Minibinder variants against bacterial tRNA(adenine(34)) deaminase

The target was bacterial tRNA(adenine(34)) deaminase, the enzyme that converts adenosine to inosine at the wobble position of tRNA. The site combined a stretch of beta sheet with nearby loop and helix residues, including the amino terminus of the chain shown. All structures and outcomes described here were predicted by computation, and none was measured in an experiment.

Target sequence: MQAAIAEARQGLAEGGIPIGSVLVRNGIILGRGHNRRVQDDDPVTHAEIDCLRRAGRIGSYRQTVLYSTLMPCYLCAGAVIQFGIGKVIAGESKTFGGARELLERHAVQVIDLANLECIALMEEFIHTHPQLWNEDIGED

Starting binder, 64 residues: HNLSPAEKKRLRDRLIAEALARYQIVNEKLVRALKDGNGSEADKRSYRRTLEEIEQEIEDAEDI

Here is the predicted structure of the unmutated complex.
Amino acid sequence: MQAAIAEARQGLAEGGIPIGSVLVRNGIILGRGHNRRVQDDDPVTHAEIDCLRRAGRIGSYRQTVLYSTLMPCYLCAGAVIQFGIGKVIAGESKTFGGARELLERHAVQVIDLANLECIALMEEFIHTHPQLWNEDIGED
Amino acid sequence: HNLSPAEKKRLRDRLIAEALARYQIVNEKLVRALKDGNGSEADKRSYRRTLEEIEQEIEDAEDI
């Protein structure tokens, strides 16, 4: 989770939404990324999508764990399910409930850490940039 | 050694629940140290390491 938080903080320093993700297998980070909406003018490159893109073509997603600072949305949950990523460890779901039930319905193991640093990053961002956050979740 | 699927699920759920409880305690200590500015950098690093160790315990428990 700490590497995912570092990605989220890097995204915030770039002026973006502070959401980070890492893909791990056997203790090795295969990919890492952060939300790219602002940085790349790209509404679909969420942290999880950026993470998967930077991991590249790894052949198989078996035995991988996706760490994300925020519970994945429906877009990113679709990628998790499609590629057979069996485990998601979310930093928090207080600020956004995401697609937890969809993931679980497809036999994805979901853990919510309720990580207070992840919560604080998102609460501060939503407070200072509510319109940008609403745009990213389609609630503008 | 040869636990049933139901026994494995109960063990896994218990280990994850216990790990999450410990995670929350350390989580609160880290945030307090960050907010107050009185926490040493060594304490903050130690808390972050402990959180990652608990995350590894959760991953290991998920494989039961």

The starting binder laid two helices across the site. On helix 1, I16 rested on target I111, L20 on L113, and V31 on L116, while Y23 and N27 hydrogen-bonded to the target segment from A114 to L116. On helix 2, R48, E52 and E55 gathered around target M1 and Q2. Farther along, binder I58 met target I111, E59 met V65 and Y67, and E62 and D63 lay against K87. Each mutant was built on the best design so far, called the current lead, and compared with it.

Y23Q, in helix 1, was predicted to impair binding severely. The tyrosine had lain against target L113 and N115 and hydrogen-bonded to N115, whereas the glutamine mutant could not be placed reliably on the target. Glutamine can form hydrogen bonds too, but it probably could not replace the reach and broad surface of the ring. The starting design remained the current lead.

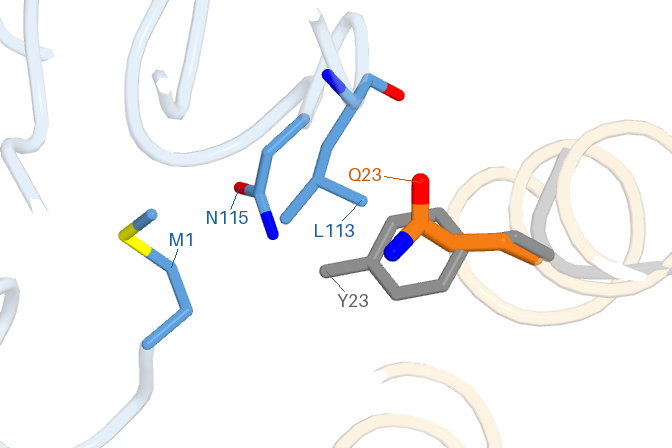
Y23Q laid onto the earlier design's pose, with the old side chain in gray, the new one in orange, and target M1, L113 and N115 in blue. These views use one predicted model apiece and draw its polar contacts as dashes; some don't hold up in repeat predictions, and the text doesn't count them.

E62L, near the end of helix 2, was predicted to improve binding. Glutamate had touched only target K87. Leucine kept that contact, extended to Q109 and I111, and gained a backbone hydrogen bond to Q109. A branched nonpolar side chain plausibly suited I111 and the hydrocarbon stems of K87 and Q109 better than a carboxylate did. This mutant became the current lead.

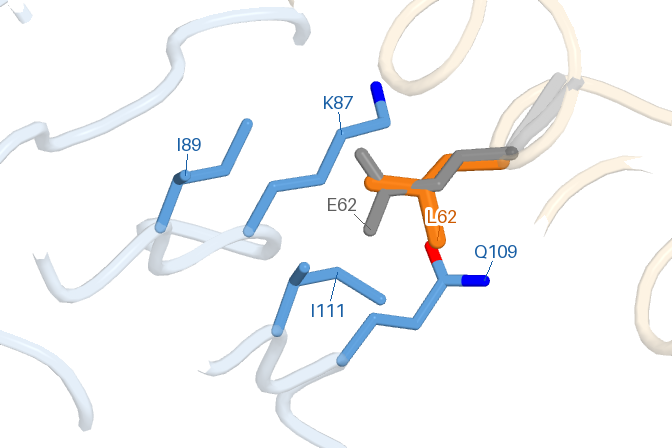
E62L beside target K87, I89, Q109 and I111.

G39A/E59V was predicted to stabilize the complex, and both edits were carried forward. Binder position 59 gave up its packing and hydrogen bond with target Y67, kept V65 and picked up I89; binder E55 also lost touch with Y67. Position 39, in the binder's loop, made no lasting target contact either way. A nonpolar match between valine and the sheet was the likelier explanation, but neither edit was tested alone.

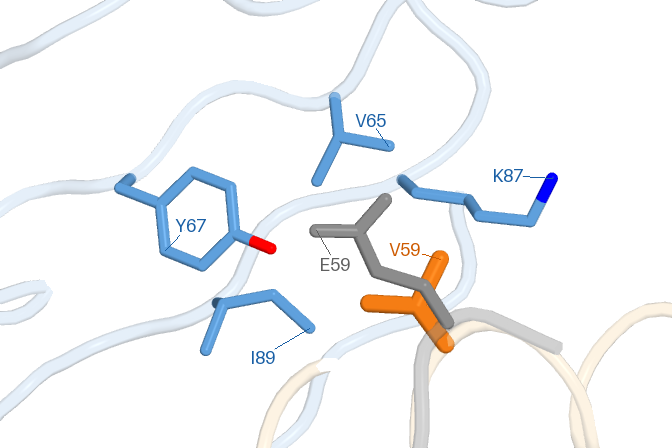
E59V with target V65, Y67, K87 and I89.

Predicted binding was essentially unchanged by D13E/A42E. Neither position 13 in helix 1 nor position 42 in helix 2 engaged the target steadily, before or after, so the longer acid and the added charge apparently had little to act on. The edits were not kept.

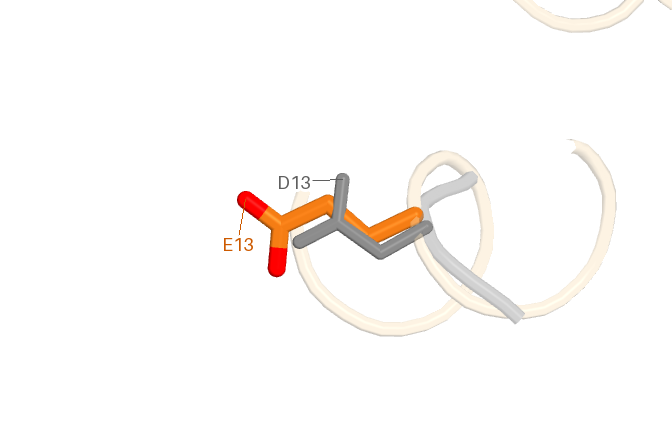
D13E, with no target residue near enough to be drawn.

E55F, in helix 2, was predicted to destabilize the complex greatly and was dropped. The glutamate had hydrogen-bonded to the backbone of target M1 while resting against M1 and L113. With phenylalanine, no dependable bound arrangement emerged. The ring could not have supplied that hydrogen bond, and its bulk may also have been hard to accommodate.

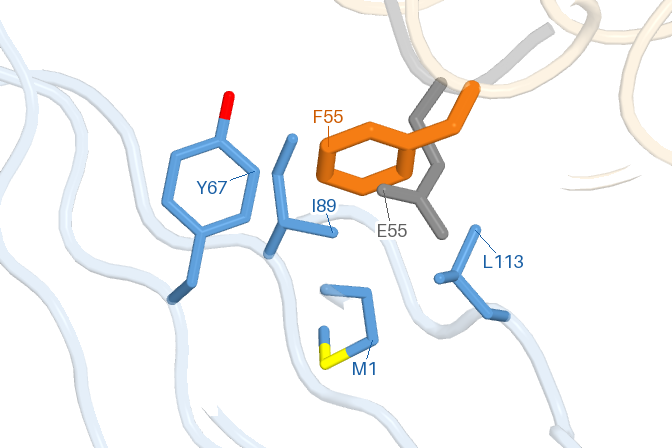
E55F among target M1, Y67, I89 and L113.

R48A left the predicted stability of the complex about the same. Alanine still touched target Q2 from helix 2, but the arginine's hydrogen bond to Q2 and its salt bridge with E117 were gone. Such polar pairings compete with water and often yield little net benefit, which may have been the case here. The current lead retained R48.

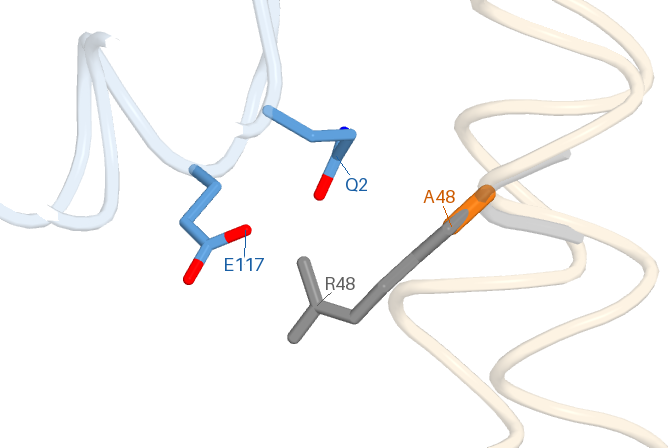
R48A near target Q2 and E117.

L51F was predicted to impair binding and was set aside. Both side chains only grazed target Q2 from helix 2, so the local contacts did not explain the result. On helix 1, binder E28 lost a contact it had with target L116 in the current lead, suggesting that the larger ring may have disturbed how the binder's helices sat together.

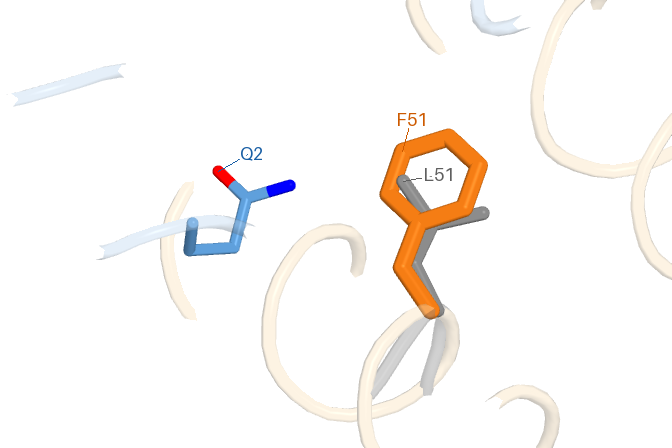
L51F next to target Q2.

Y23Q/E55L was predicted to destabilize the complex severely, and the current lead stood. The edits removed the groups that had hydrogen-bonded to target N115 and the M1 backbone, and the mutant had no trustworthy placement. Because Y23Q alone had already caused a large loss, the pair revealed little about leucine at position 55.

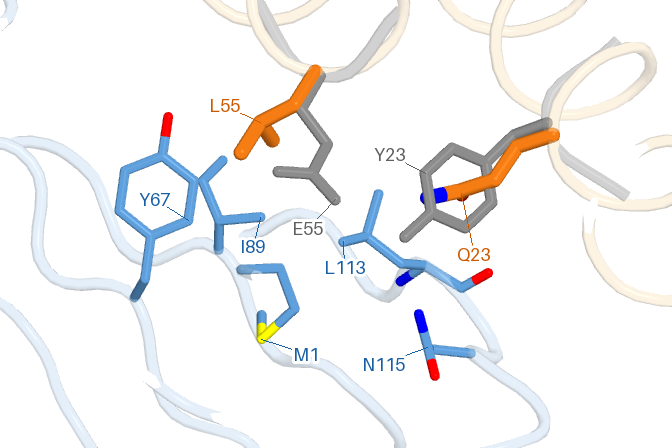
Y23Q/E55L laid onto the earlier design's pose, with target M1, Y67, I89, L113 and N115.

N27S, in helix 1, was predicted to improve binding. Asparagine had hydrogen-bonded to the backbone of target A114 and L116 and leaned on N115 and L116. Serine kept only the bond to the L116 backbone, but binder V31 and L34 now reached target E117. The smaller residue may have let this part of the helix settle closer. N27S joined G39A, E59V and E62L in the current lead.

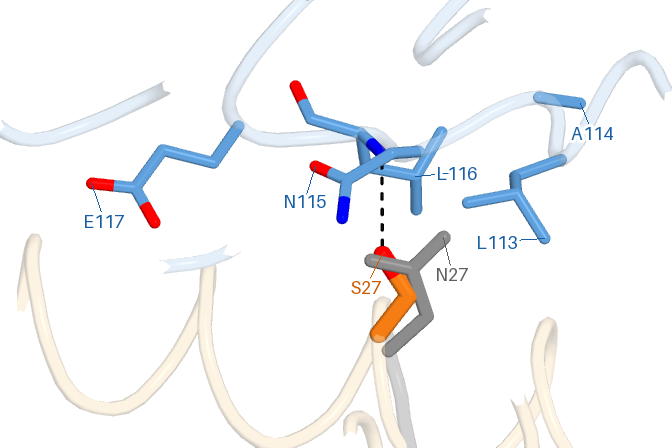
N27S along target L113, A114, N115, L116 and E117.

With V59F, the complex was predicted to be destabilized. Phenylalanine stayed on target V65 but exchanged I89 for K87, and binder R48 came close to the like-charged target R9. The ring was perhaps too large for the spot that valine filled, shifting helix 2 as a result. Valine was retained.

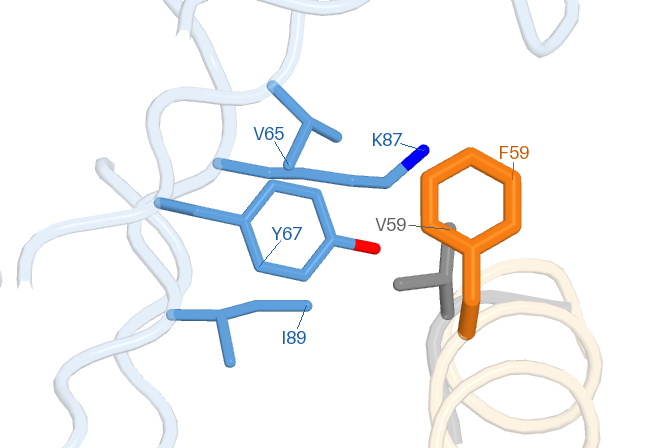
V59F against target V65, Y67, K87 and I89.

Y23F/L30I was predicted to impair binding and was not adopted. Phenylalanine preserved the packing against target L113 and N115 but lacked the hydroxyl that had bonded to N115. Position 30 only brushed target E117 with either residue, and a new hydrogen bond from binder E52 to the Q2 backbone did not offset the loss. The missing hydroxyl was the more plausible cause, although L30I could have contributed.

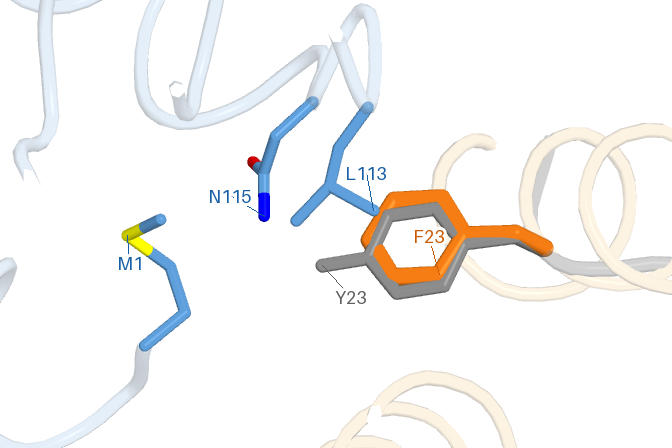
Y23F with target M1, L113 and N115.

S27L/V31L, a turn apart on helix 1, was predicted to destabilize the complex. L27 touched target N115 and L116 but gave up the hydrogen bond to the L116 backbone, while L31 held L116 and lost E117. Binder E28 and L34 also parted from L116 and E117, respectively. Together the larger side chains seemed to prop the helix away from the target, and neither was kept.

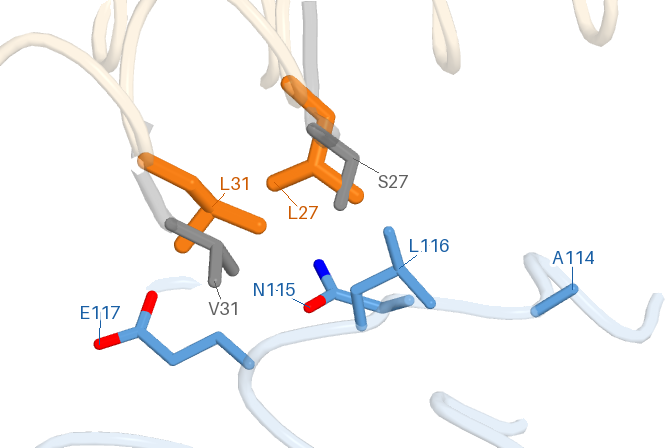
S27L/V31L beside target A114, N115, L116 and E117.

I58F, in helix 2, was predicted to impair binding. Phenylalanine maintained the contact with target I111 and added L113, so the contacts alone did not account for the decline. An aromatic ring can touch more surface while fitting it less comfortably. Isoleucine stayed in the current lead.

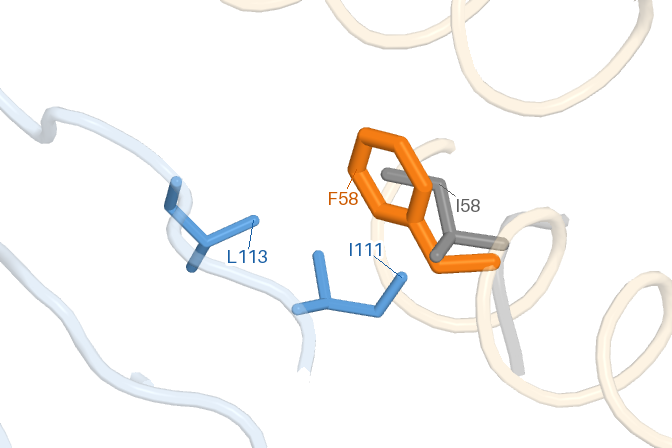
I58F over target I111 and L113.

V59W was predicted to destabilize the complex sharply and was discarded. Like phenylalanine, tryptophan contacted target V65 and K87 and missed I89, and this time binder L62 also lost its backbone hydrogen bond to target Q109. The penalty grew with ring size, consistent with limited room between helix 2 and the sheet.

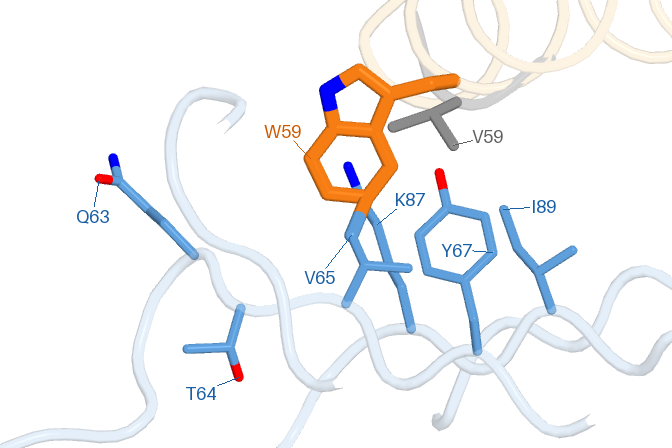
V59W among target Q63, T64, V65, Y67, K87 and I89.

Binding was predicted to be impaired by L62F. The ring reached target K87, Q109 and I111 just as leucine had, but the backbone hydrogen bond to Q109 disappeared. Making room for it may have moved the end of the binder's helix out of bonding position. The current lead kept leucine.

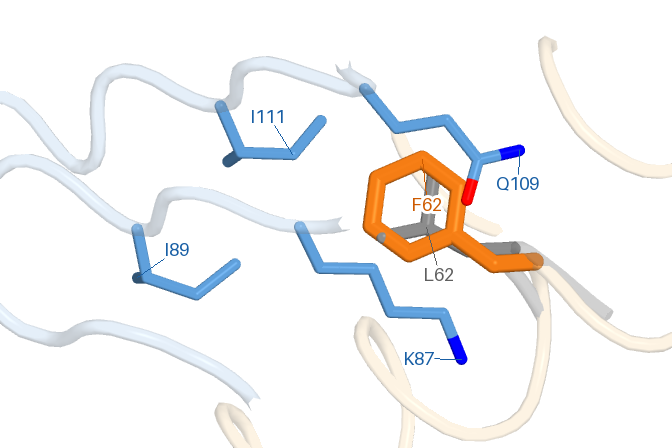
L62F with target K87, I89, Q109 and I111.

E52M was predicted to have little effect on binding. Methionine lay against target Q2 as glutamate had and found no new partner, suggesting that neither the charge nor extra nonpolar surface mattered much at this point on helix 2. The edit was not carried forward.

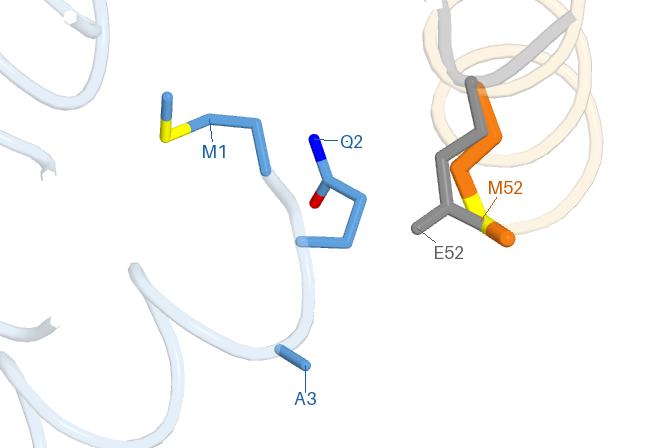
E52M near target M1, Q2 and A3.

The complex was predicted to be about as stable with E28Y as without it. Both residues rested on target L116 from helix 1, and the aromatic ring apparently offered no advantage over the stem of the glutamate. The current lead was unchanged.

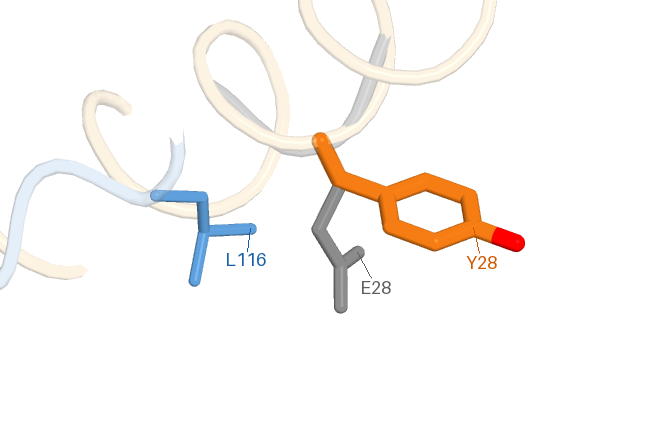
E28Y next to target L116.

Q24Y, also in helix 1, was predicted neither to improve nor to impair binding appreciably. Glutamine had only skimmed target L113, A114 and L116, whereas tyrosine made a definite contact with L116. That leucine was already met by binder E28 and V31, so further cover may have been worth little. Glutamine was retained.

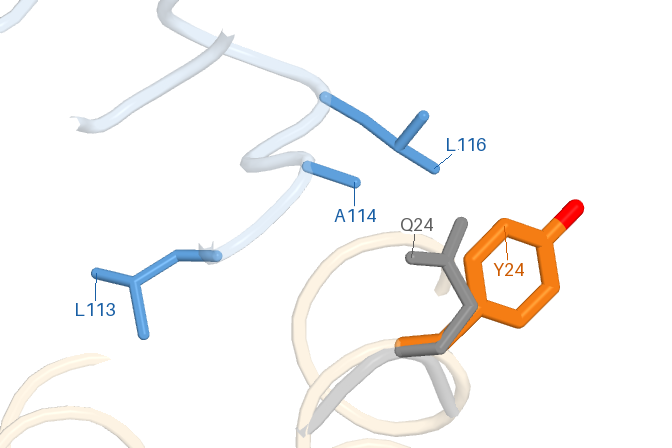
Q24Y alongside target L113, A114 and L116.

Q24M/L62K was predicted to impair binding and did not replace the current lead. Methionine settled against target L116. Lysine kept the contacts with Q109 and I111 and the backbone hydrogen bond to Q109, but it no longer touched target K87. Repulsion between the lysines was a reasonable explanation, especially as position 24 had tolerated tyrosine, though the edits were not separated.

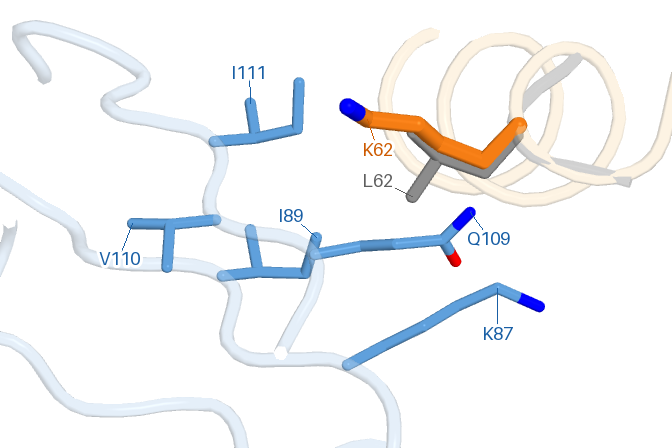
L62K with target K87, I89, Q109, V110 and I111.

The best design of the series carried N27S/G39A/E59V/E62L. Together these edits were predicted to improve binding greatly over the starting design, and the interface was modelled with confidence.

Final binder: HNLSPAEKKRLRDRLIAEALARYQIVSEKLVRALKDGNASEADKRSYRRTLEEIEQEIVDALDI

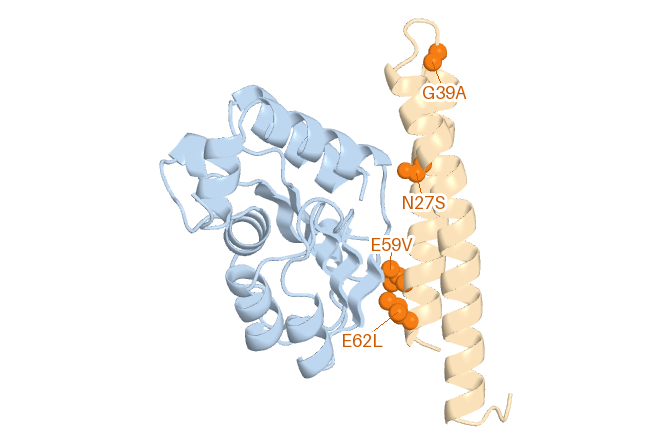
The whole final complex, with the target in pale blue, the binder in pale orange, and the side chains that differ from the start as orange spheres.

Against the target's sheet, the predictions favored aliphatic side chains of modest size on helix 2: isoleucine at 58 over I111, valine at 59 against V65 and I89, and leucine at 62 across K87, Q109 and I111, with its backbone able to bond to Q109. Binder I16 and L20 extended this nonpolar face over target I111 and L113, and D63 paired with K87, although those positions were never varied.

Around the target's loops, the predictions favored side chains able to make well-placed hydrogen bonds. These were tyrosine at binder position 23, with its ring on L113 and its hydroxyl apparently valuable at N115; a small serine at 27, bonded to the L116 backbone while V31 and L34 reached E117; and glutamate at 55, bonded to the M1 backbone, though only phenylalanine was compared with it in isolation. Binder positions 24, 28, 48 and 52 tolerated the single edits tried, as did 13 and 42 together, and so offered the most apparent freedom.

The predictions argued against aromatic residues at binder positions 51, 55, 58, 59 and 62 and against giving up Y23. With less certainty, because the edits came in pairs, they also disfavored added bulk at 27 and 31 and a positive charge at 62 beside target K87. Overall, they favored a close fit of compact side chains around these hydrogen bonds over extra contact gained through size.